# A nanobody against a CbiX/SirB domain

The binder covers a surface made of a helix, the loop that follows it and an adjoining strand, where charged side chains lie among hydrophobic patches and exposed backbone. This surface belongs to a CbiX/SirB N-terminal domain-containing protein from Gammaproteobacteria.

Target sequence: MKSLVIVAHGSRRQASNEEVKVLAAKVEQHLPSGFSGVKVAFLELASPSIEATIDACYEEGASEVVVLPYFLSEGTHVAKDVPSEVGKAMDKWPDKKIDIVPHIGSLDSMIDLILSVCTTAD

Starting nanobody: EVQLVESGGGLVQTGGSLRLSCTASGSISSFFIMGWYRQVPGTQYELVAGIYNDGTIKYEDSVKGRFTISRDNAKNTLYLQMNSLKPEDTGMYYCAGRKIRGGQASWGQGTQVTVSS

Predicted structure:
């Protein structure tokens, strides 16, 4: 079974962090077969960390973690920091699987999401 | 699939040095994370030294100051310079690496390091 980990930057403004957690809870209600749960991790400024979250996934019995960087563009965090923190987390899990998928802003579905504003602009 | 092959292990006296090499069959730069692991007898692998995508290097506490990890992209080779070796450093040493979309880590077959008193 796979676990999805949504990685956000983190914010001193707790409402921002809670917004991401609320989104993750909604995503969890619609998970496809093969996924058992969704967790949120923060690169900095908020808990839980990437390492703590990945540890929790494997401790709960996941065989694979899929990391989605919750970033709109490929800055230094997407290119370097998230992969580095994920890699450090994997030091204690050498036999477990992990994939870092493209950041959310690069997904083809982002096109349709943006265009939906043009038809539902409230 | 990139293959990893370790070399440089052997028998050495306490206080001696060894240099381990891990040569990749393809571009070593395709790994965002690489490291050396050793197998503690009867248990799981433990990280000895890691080199990460942000340029950070991590060492196990017991090897800090004695071991140096380095990477030569032109030669597609990861190195572990092991100085001031101790009997407790004895074990099978493995090179491993991860690709962003690779799922499972790539492992070499290992090279034996034996440190005699």
């Amino acid at each position: 079974m796979k676990s999805l980990v949504i990685v956000a930057h983190g914010s001193r403004r707790q409402a921002s962090n809670e917004e991401v957690k609320v989104l993750a809870a909604k995503v969890e209600q619609h998970l496809p077969s093969g996924f058992s749960g969704v967790k949120v991790a923060f690169l900095e400024l908020a808990s839980p960390s990437i390492e703590a979250t990945i540890d929790a996934c494997y401790e709960e019995g996941a065989s694979e973690v899929v990391v989605l960087p919750y970033f709109l563009s490929e800055g230094t965090h997407v290119a370097k920091d998230v992969p580095s923190e994920v890699g450090k987390a994997m030091d204690k899990w050498p036999d477990k699987k992990i994939d870092i998928v493209p950041h959310i802003g690069s997904l083809d579905s982002m096109i349709d999401l943006i265009l939906s504003v043009c038809t539902t602009a409230d | 699939e990139v293959q990893l092959v370790e070399s440089g292990g052997g028998l050495v006296q306490t206080g001696g040095s060894l240099r381990l090499s891990c040569t990749a069959s393809g571009s070593i730069s395709s790994f965002f994370i690489m490291g050396w692991y050793r197998q503690v007898p009867g248990t799981q692998y433990e990280l000895v030294a890691g080199i990460y995508n942000d340029g950070t290097i991590k060492y196990e506490d017991s090897v800090k100051g004695r071991f140096t990890i380095s990477r030569d992209n032109a030669k597609n080779t990861l190195y572990l310079q092991m100085n001031s070796l101790k009997p407790e450093d004895t074990g099978m040493y493995y090179c491993a690496g991860r690709k962003i979309r690779g799922g499972q880590a790539s492992w070499g077959q290992g090279t034996q390091v034996t440190v005699s008193s």

Every structure and binding outcome here comes from computation rather than experiment. Numbering runs sequentially along each chain and follows no antibody scheme.

The binder's CDR1 and CDR2 loops face the target helix, around K80 to D91, while CDR3 follows the target loop, W93 to K96, and strand, K97 to I100. Each mutant is made from and compared with the incumbent, the best design so far.

## N53S and I100P

Binder N53 hydrogen-bonds to the backbone of target A79. Binder I100 rests against target P83 and I100, pairing backbones with the latter. The double replacement appears beneficial to predicted binding, and this mutant becomes the incumbent.

Binder S53 now bonds to the backbone of target K80 and S84, while binder P100 gives up the packing but keeps the backbone bond. Binder F32 gains target V86 and G87, and binder Y52 gains target S84. A closer fit on the helix may explain the gain, though neither replacement is isolated.

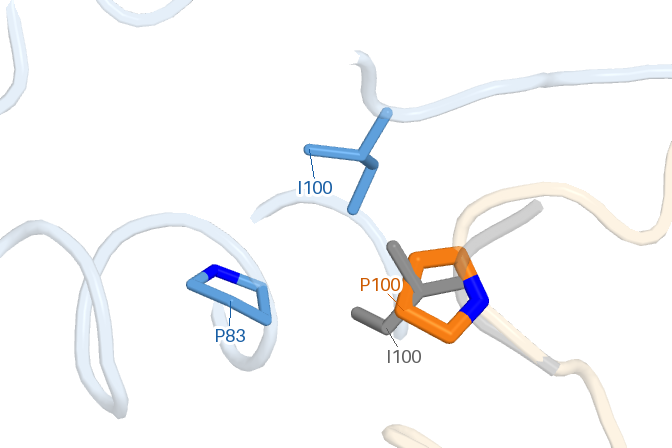
I100P beside target P83 and I100, with the old side chain gray, the new one orange and target residues blue. Each close-up shows one of several predicted models, with close polar atoms joined by dashes; only those that persist from model to model count as bonds in the text.

## F32Y

In CDR1, F32 covers target P83, V86, G87 and I100. The predicted effect of F32Y is roughly neutral for binding, so the incumbent stays. Tyrosine touches the same residues, suggesting that its hydroxyl adds little here.

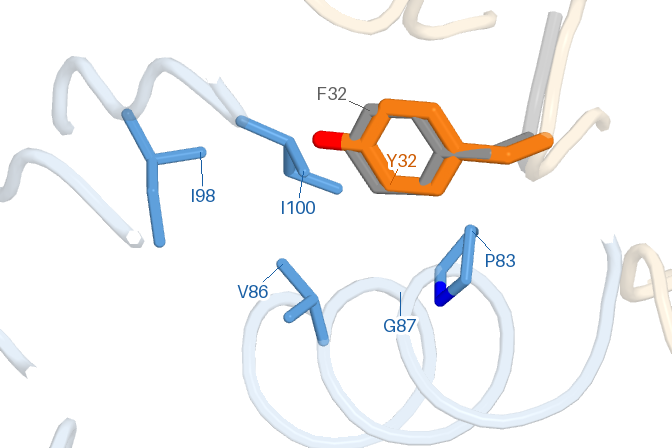
F32Y among target P83, V86, G87 and I100.

## Y52R and P100L

Binder Y52 lies along target S84, G87, K88 and D91, hydrogen-bonding to D91, and binder P100 pairs backbones with target I100. This pair of replacements is predicted to hurt binding.

The arginine forms a salt bridge with target D91 and bonds to S84, but packs only against G87. The leucine touches target P83 and I100 without the backbone bond, and binder F32 loses much of its patch. The new polar contacts seemingly fail to repay these losses.

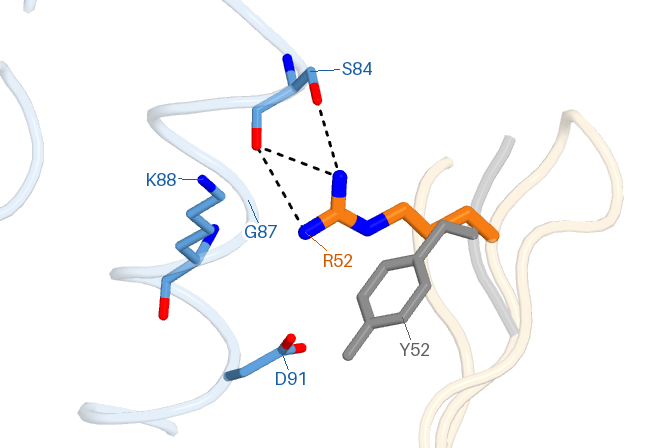
Y52R near target S84, G87, K88 and D91, with the old binder overlaid on the new pose.

## K58Q and G103R

In CDR2, K58 forms a salt bridge with target D91; in CDR3, the G103 backbone bonds to target I98 and D99. The binder bearing K58Q and G103R is predicted to engage the target far less tightly than the incumbent does.

No reliable bound arrangement emerges. Glutamine removes a charge and arginine may crowd the strand, so either could be responsible.

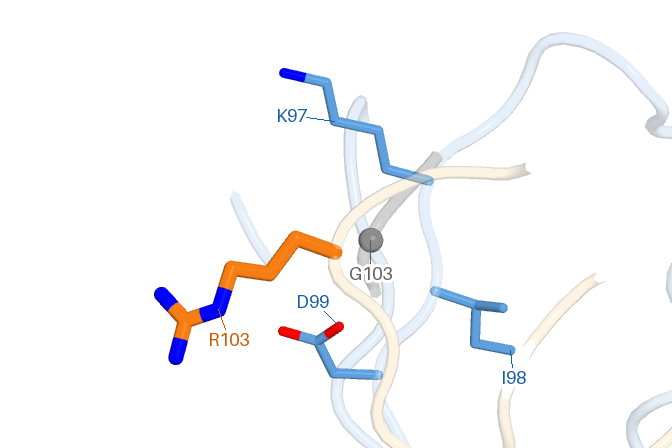
G103R overlaid on the earlier pose, beside target K97, I98 and D99.

## Y52G and R101Y

Binder Y52 spreads its ring over the helix, and binder R101 touches target V101. The modelled complex with this mutant holds together far less tightly than the incumbent's.

Its geometry is uncertain. Removing the ring plausibly strips away helix packing, but R101Y may contribute too.

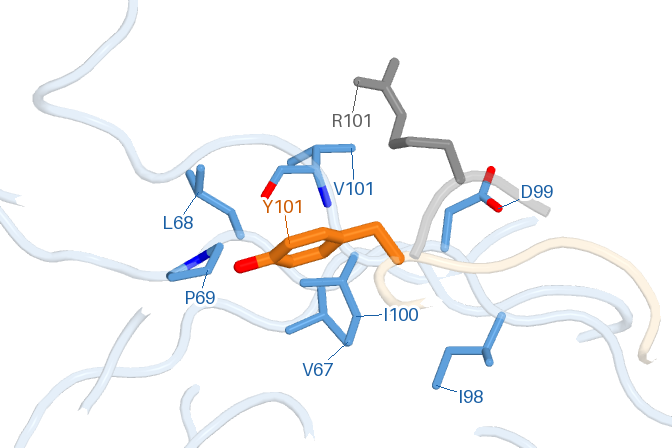
R101Y overlaid on the earlier pose, near target P69, D99, I100 and V101.

## Y52R

Here binder Y52, with its helix packing and bond to target D91, changes alone. With Y52R, binding drops sharply, per the model.

The mutant cannot be placed with confidence. Flexible arginine is apparently a poor substitute for the flat ring, even beside an acidic residue. The contacts do not explain why the loss is milder alongside P100L.

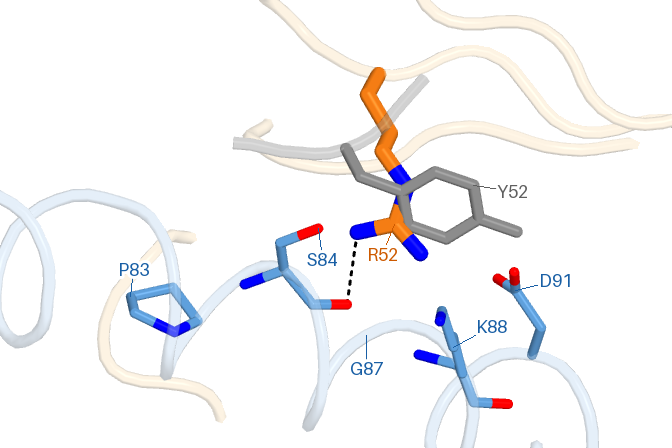
Y52R beside target S84, G87, K88 and D91.

## Q104Y

In CDR3, Q104 leans on target K97. Q104Y appears beneficial to computed binding and is carried forward.

The tyrosine reaches both K96 and K97 of the target. Lysines have long hydrocarbon stems, and a ring probably offers them more surface than glutamine does.

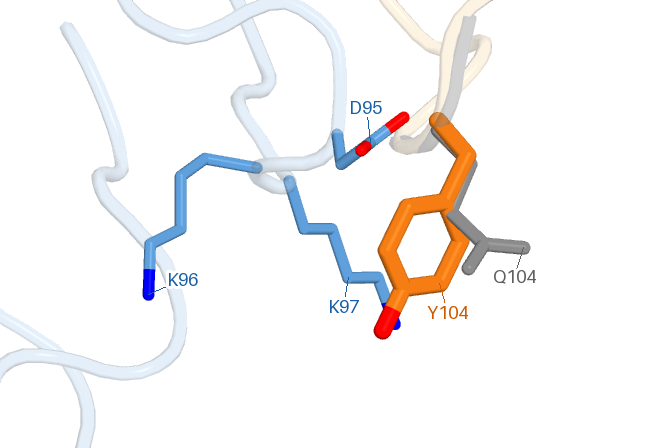
Q104Y beside target D95, K96 and K97.

## Y52W and Y104L

Binder Y52 sits on the helix and bonds to target D91, while binder Y104 covers target K96 and K97. The predicted effect of replacing both is strongly unfavorable for binding.

There is no dependable structure to inspect. Tryptophan may be too bulky for the helix site, and leucine may cover the lysines poorly.

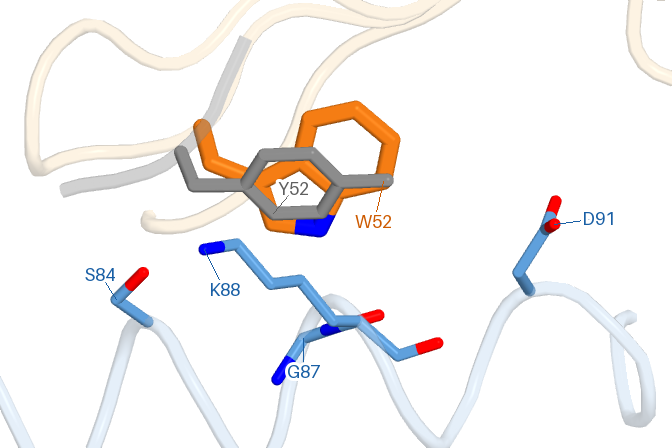
Y52W beside target S84, G87, K88 and D91.

## Y52L

Let's talk about Y52L, which puts an aliphatic side chain where the binder's ring spans target S84, G87, K88 and D91. It is predicted to hurt binding.

Leucine retains only target G87 and K88, and binder D54 and T56 lose their polar links to that lysine. Tyrosine's reach and hydroxyl probably both grip the helix and position its neighbors.

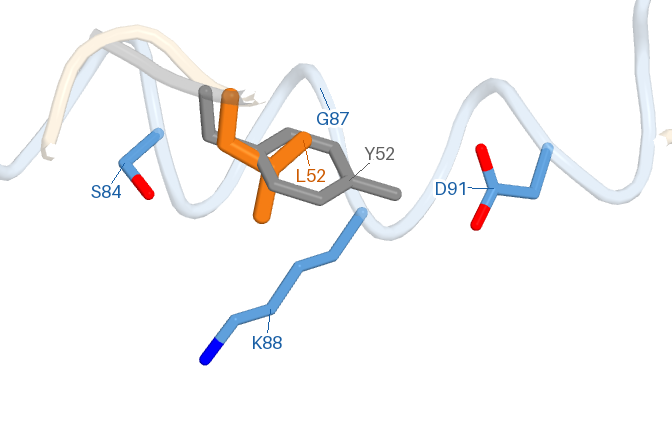
Y52L against target S84, G87, K88 and D91.

## F32Y and I33A

Binder F32 contacts target P83, V86, G87 and I100, and binder I33 also meets G87. The binder bearing both replacements is predicted to engage the target far more tightly than the incumbent does, and takes its place.

Binder Y32 keeps the same partners, A33 only grazes target G87, and binder Y104 gains target D95. Since F32Y alone is about neutral in an earlier background, the gain likely comes from I33A or the combination. A smaller side chain may let the binder settle better, though the contacts hardly explain so large a change.

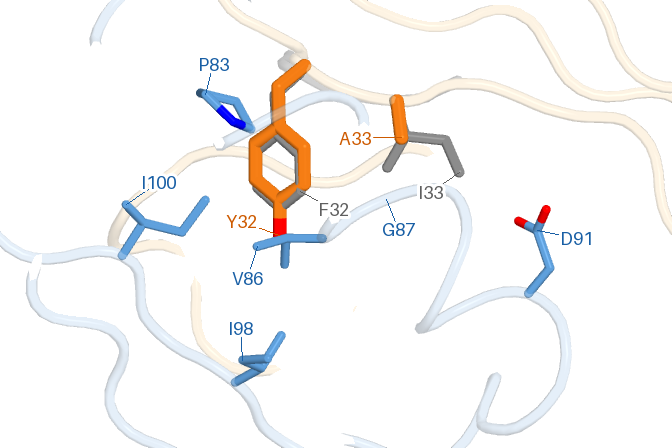
F32Y and I33A near target P83, V86, G87, D91 and I100.

## D54N and A105P

Binder D54 touches and hydrogen-bonds to target S84 and forms a salt bridge with K88, but lies near the target's acidic D81 and E85. Binder A105 just brushes target P94. The complex with this mutant is expected to be far weaker than the incumbent's.

No trustworthy placement results. Losing the salt bridge may outweigh any relief from repulsion, or proline may distort CDR3.

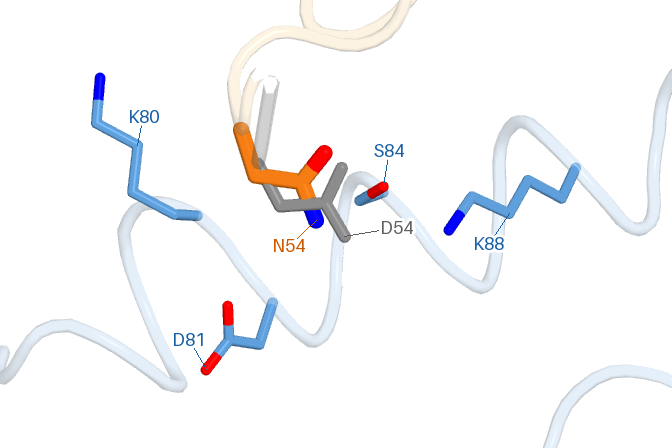
D54N overlaid on the earlier pose, near target K80, D81, S84 and K88.

## D54R and G103R

Binder D54 pairs with target K88, and binder G103 bonds to the target strand. With arginine at both positions, predicted binding falls steeply.

The bound geometry is unresolved. One arginine could repel target K88, and the other could obstruct the backbone pairing.

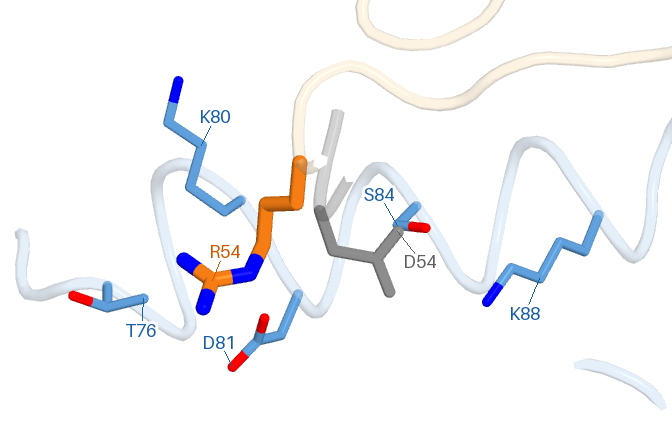
D54R overlaid on the earlier pose, near target K80, D81, S84 and K88.

## D54P

Now binder D54, the partner of target S84 and K88, changes alone. D54P appears detrimental to predicted binding.

Proline touches target K80 instead, and binder S53 and T56 lose their hydrogen bonds to the helix. The missing carboxylate or proline's constrained backbone probably unsettles this polar network in CDR2.

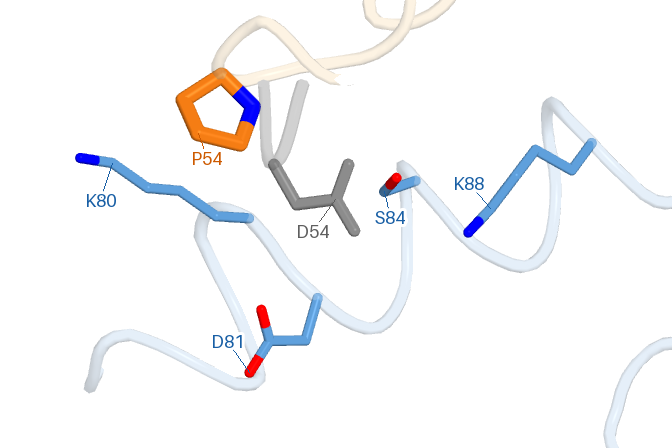
D54P beside target K80, D81, S84 and K88.

## R98D and R101Y

Binder R98 lies against target M90 and bonds to the backbone of W93, P94 and K96; binder R101 now rests on target P102. The computed effect of this pair is highly unfavorable for binding.

No convincing complex is found. Aspartate cannot donate arginine's hydrogen bonds, a likely cost, although the share of R101Y is unknown.

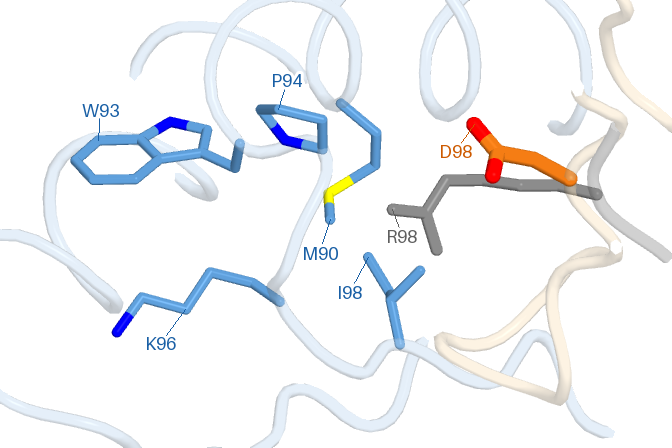
R98D overlaid on the earlier pose, near target M90, W93, P94 and K96.

## Y32F and R98K

Let's talk about two conservative replacements, at binder Y32 on the patch around target V86 and at binder R98 on the target loop. Together they are predicted to hurt binding.

Phenylalanine keeps the same partners, whereas lysine keeps target M90 but loses the backbone bonds. That suggests a need for arginine's branched hydrogen-bond donor group, without excluding a role for the lost hydroxyl.

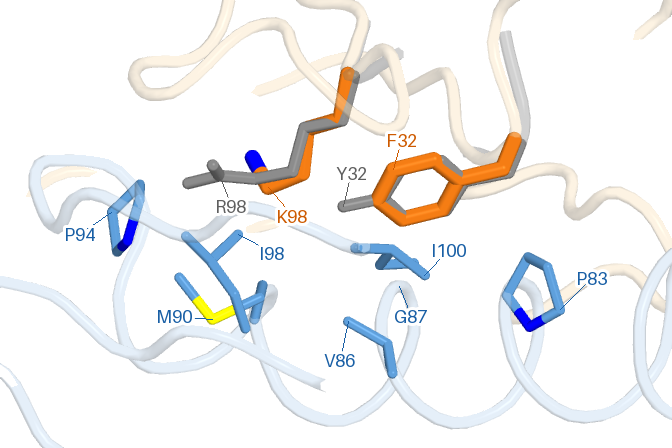
Y32F and R98K near target P83, V86, M90, P94 and I100.

## Y32L and Y104D

Binder Y32 spans target P83, V86, G87 and I100, and binder Y104 spans target D95 to K97. The binder bearing Y32L and Y104D is expected to engage far less tightly than the incumbent does.

Leucine retains only target P83, and aspartate only target K97. Target D99 trades its bond with binder G103 for links to binder R101 and G102. Reduced packing at both aromatic sites is the likely cause.

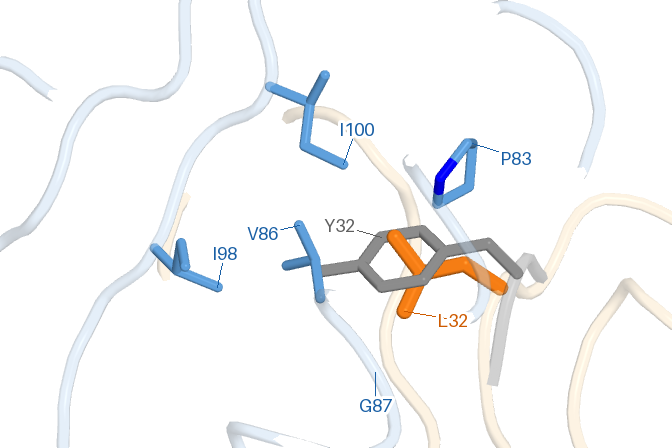
Y32L among target P83, V86, G87 and I100.

## D54S and R101S

Binder D54 engages target S84 and K88, and binder R101 contacts target P102. The modelled complex with the double serine mutant is far weaker than the incumbent's.

Its contacts cannot be assigned reliably. Short, neutral serines would presumably forfeit the salt bridge and some packing.

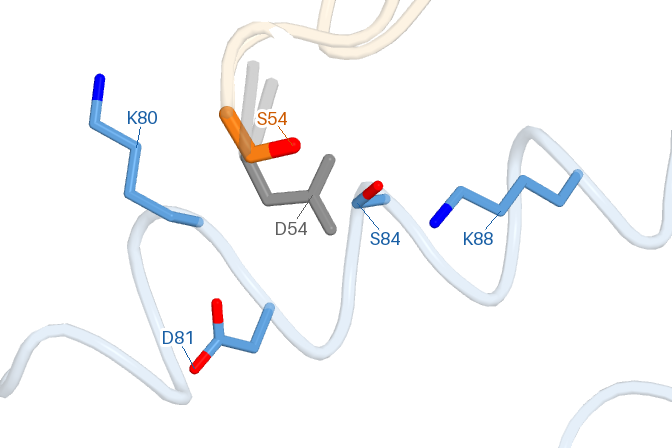
D54S overlaid on the earlier pose, near target K80, D81, S84 and K88.

## The resulting design

The best design carries N53S, I100P, Q104Y, F32Y and I33A. It is predicted to bind far better than the starting nanobody, with a confidently modelled interface.

Final sequence: EVQLVESGGGLVQTGGSLRLSCTASGSISSFYAMGWYRQVPGTQYELVAGIYSDGTIKYEDSVKGRFTISRDNAKNTLYLQMNSLKPEDTGMYYCAGRKPRGGYASWGQGTQVTVSS

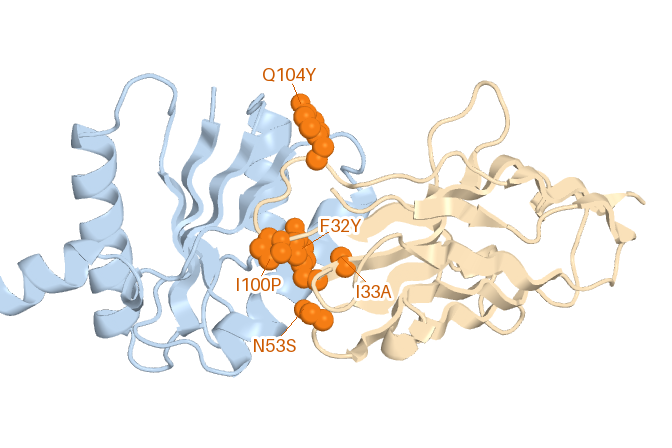
The whole final complex, with the target pale blue, the binder pale orange and side chains that differ from the start as orange spheres.

## What this target wants

Along the helix, the predictions favor an aromatic ring at binder position 32, with tyrosine beside a small A33 the best combination seen. Binder Y52 has the most direct support, since arginine and leucine each fare worse alone. Around it, the favored design uses S53, D54 and T56 for polar contacts, and K58 to pair with target D91.

Along the loop and strand, the predictions favor binder R98 bonding to the target backbone, a ring at 104 against target K96 and K97, and backbone pairing through binder P100 and G103. Framework residues Y37 and W107 rest on target P94, but their importance is untested.

The predictions argue against removing the rings or putting proline at 54. Other replacements of binder D54, shortening R98, replacing R101 and adding bulk at G103 also look risky, though that evidence comes only from paired replacements.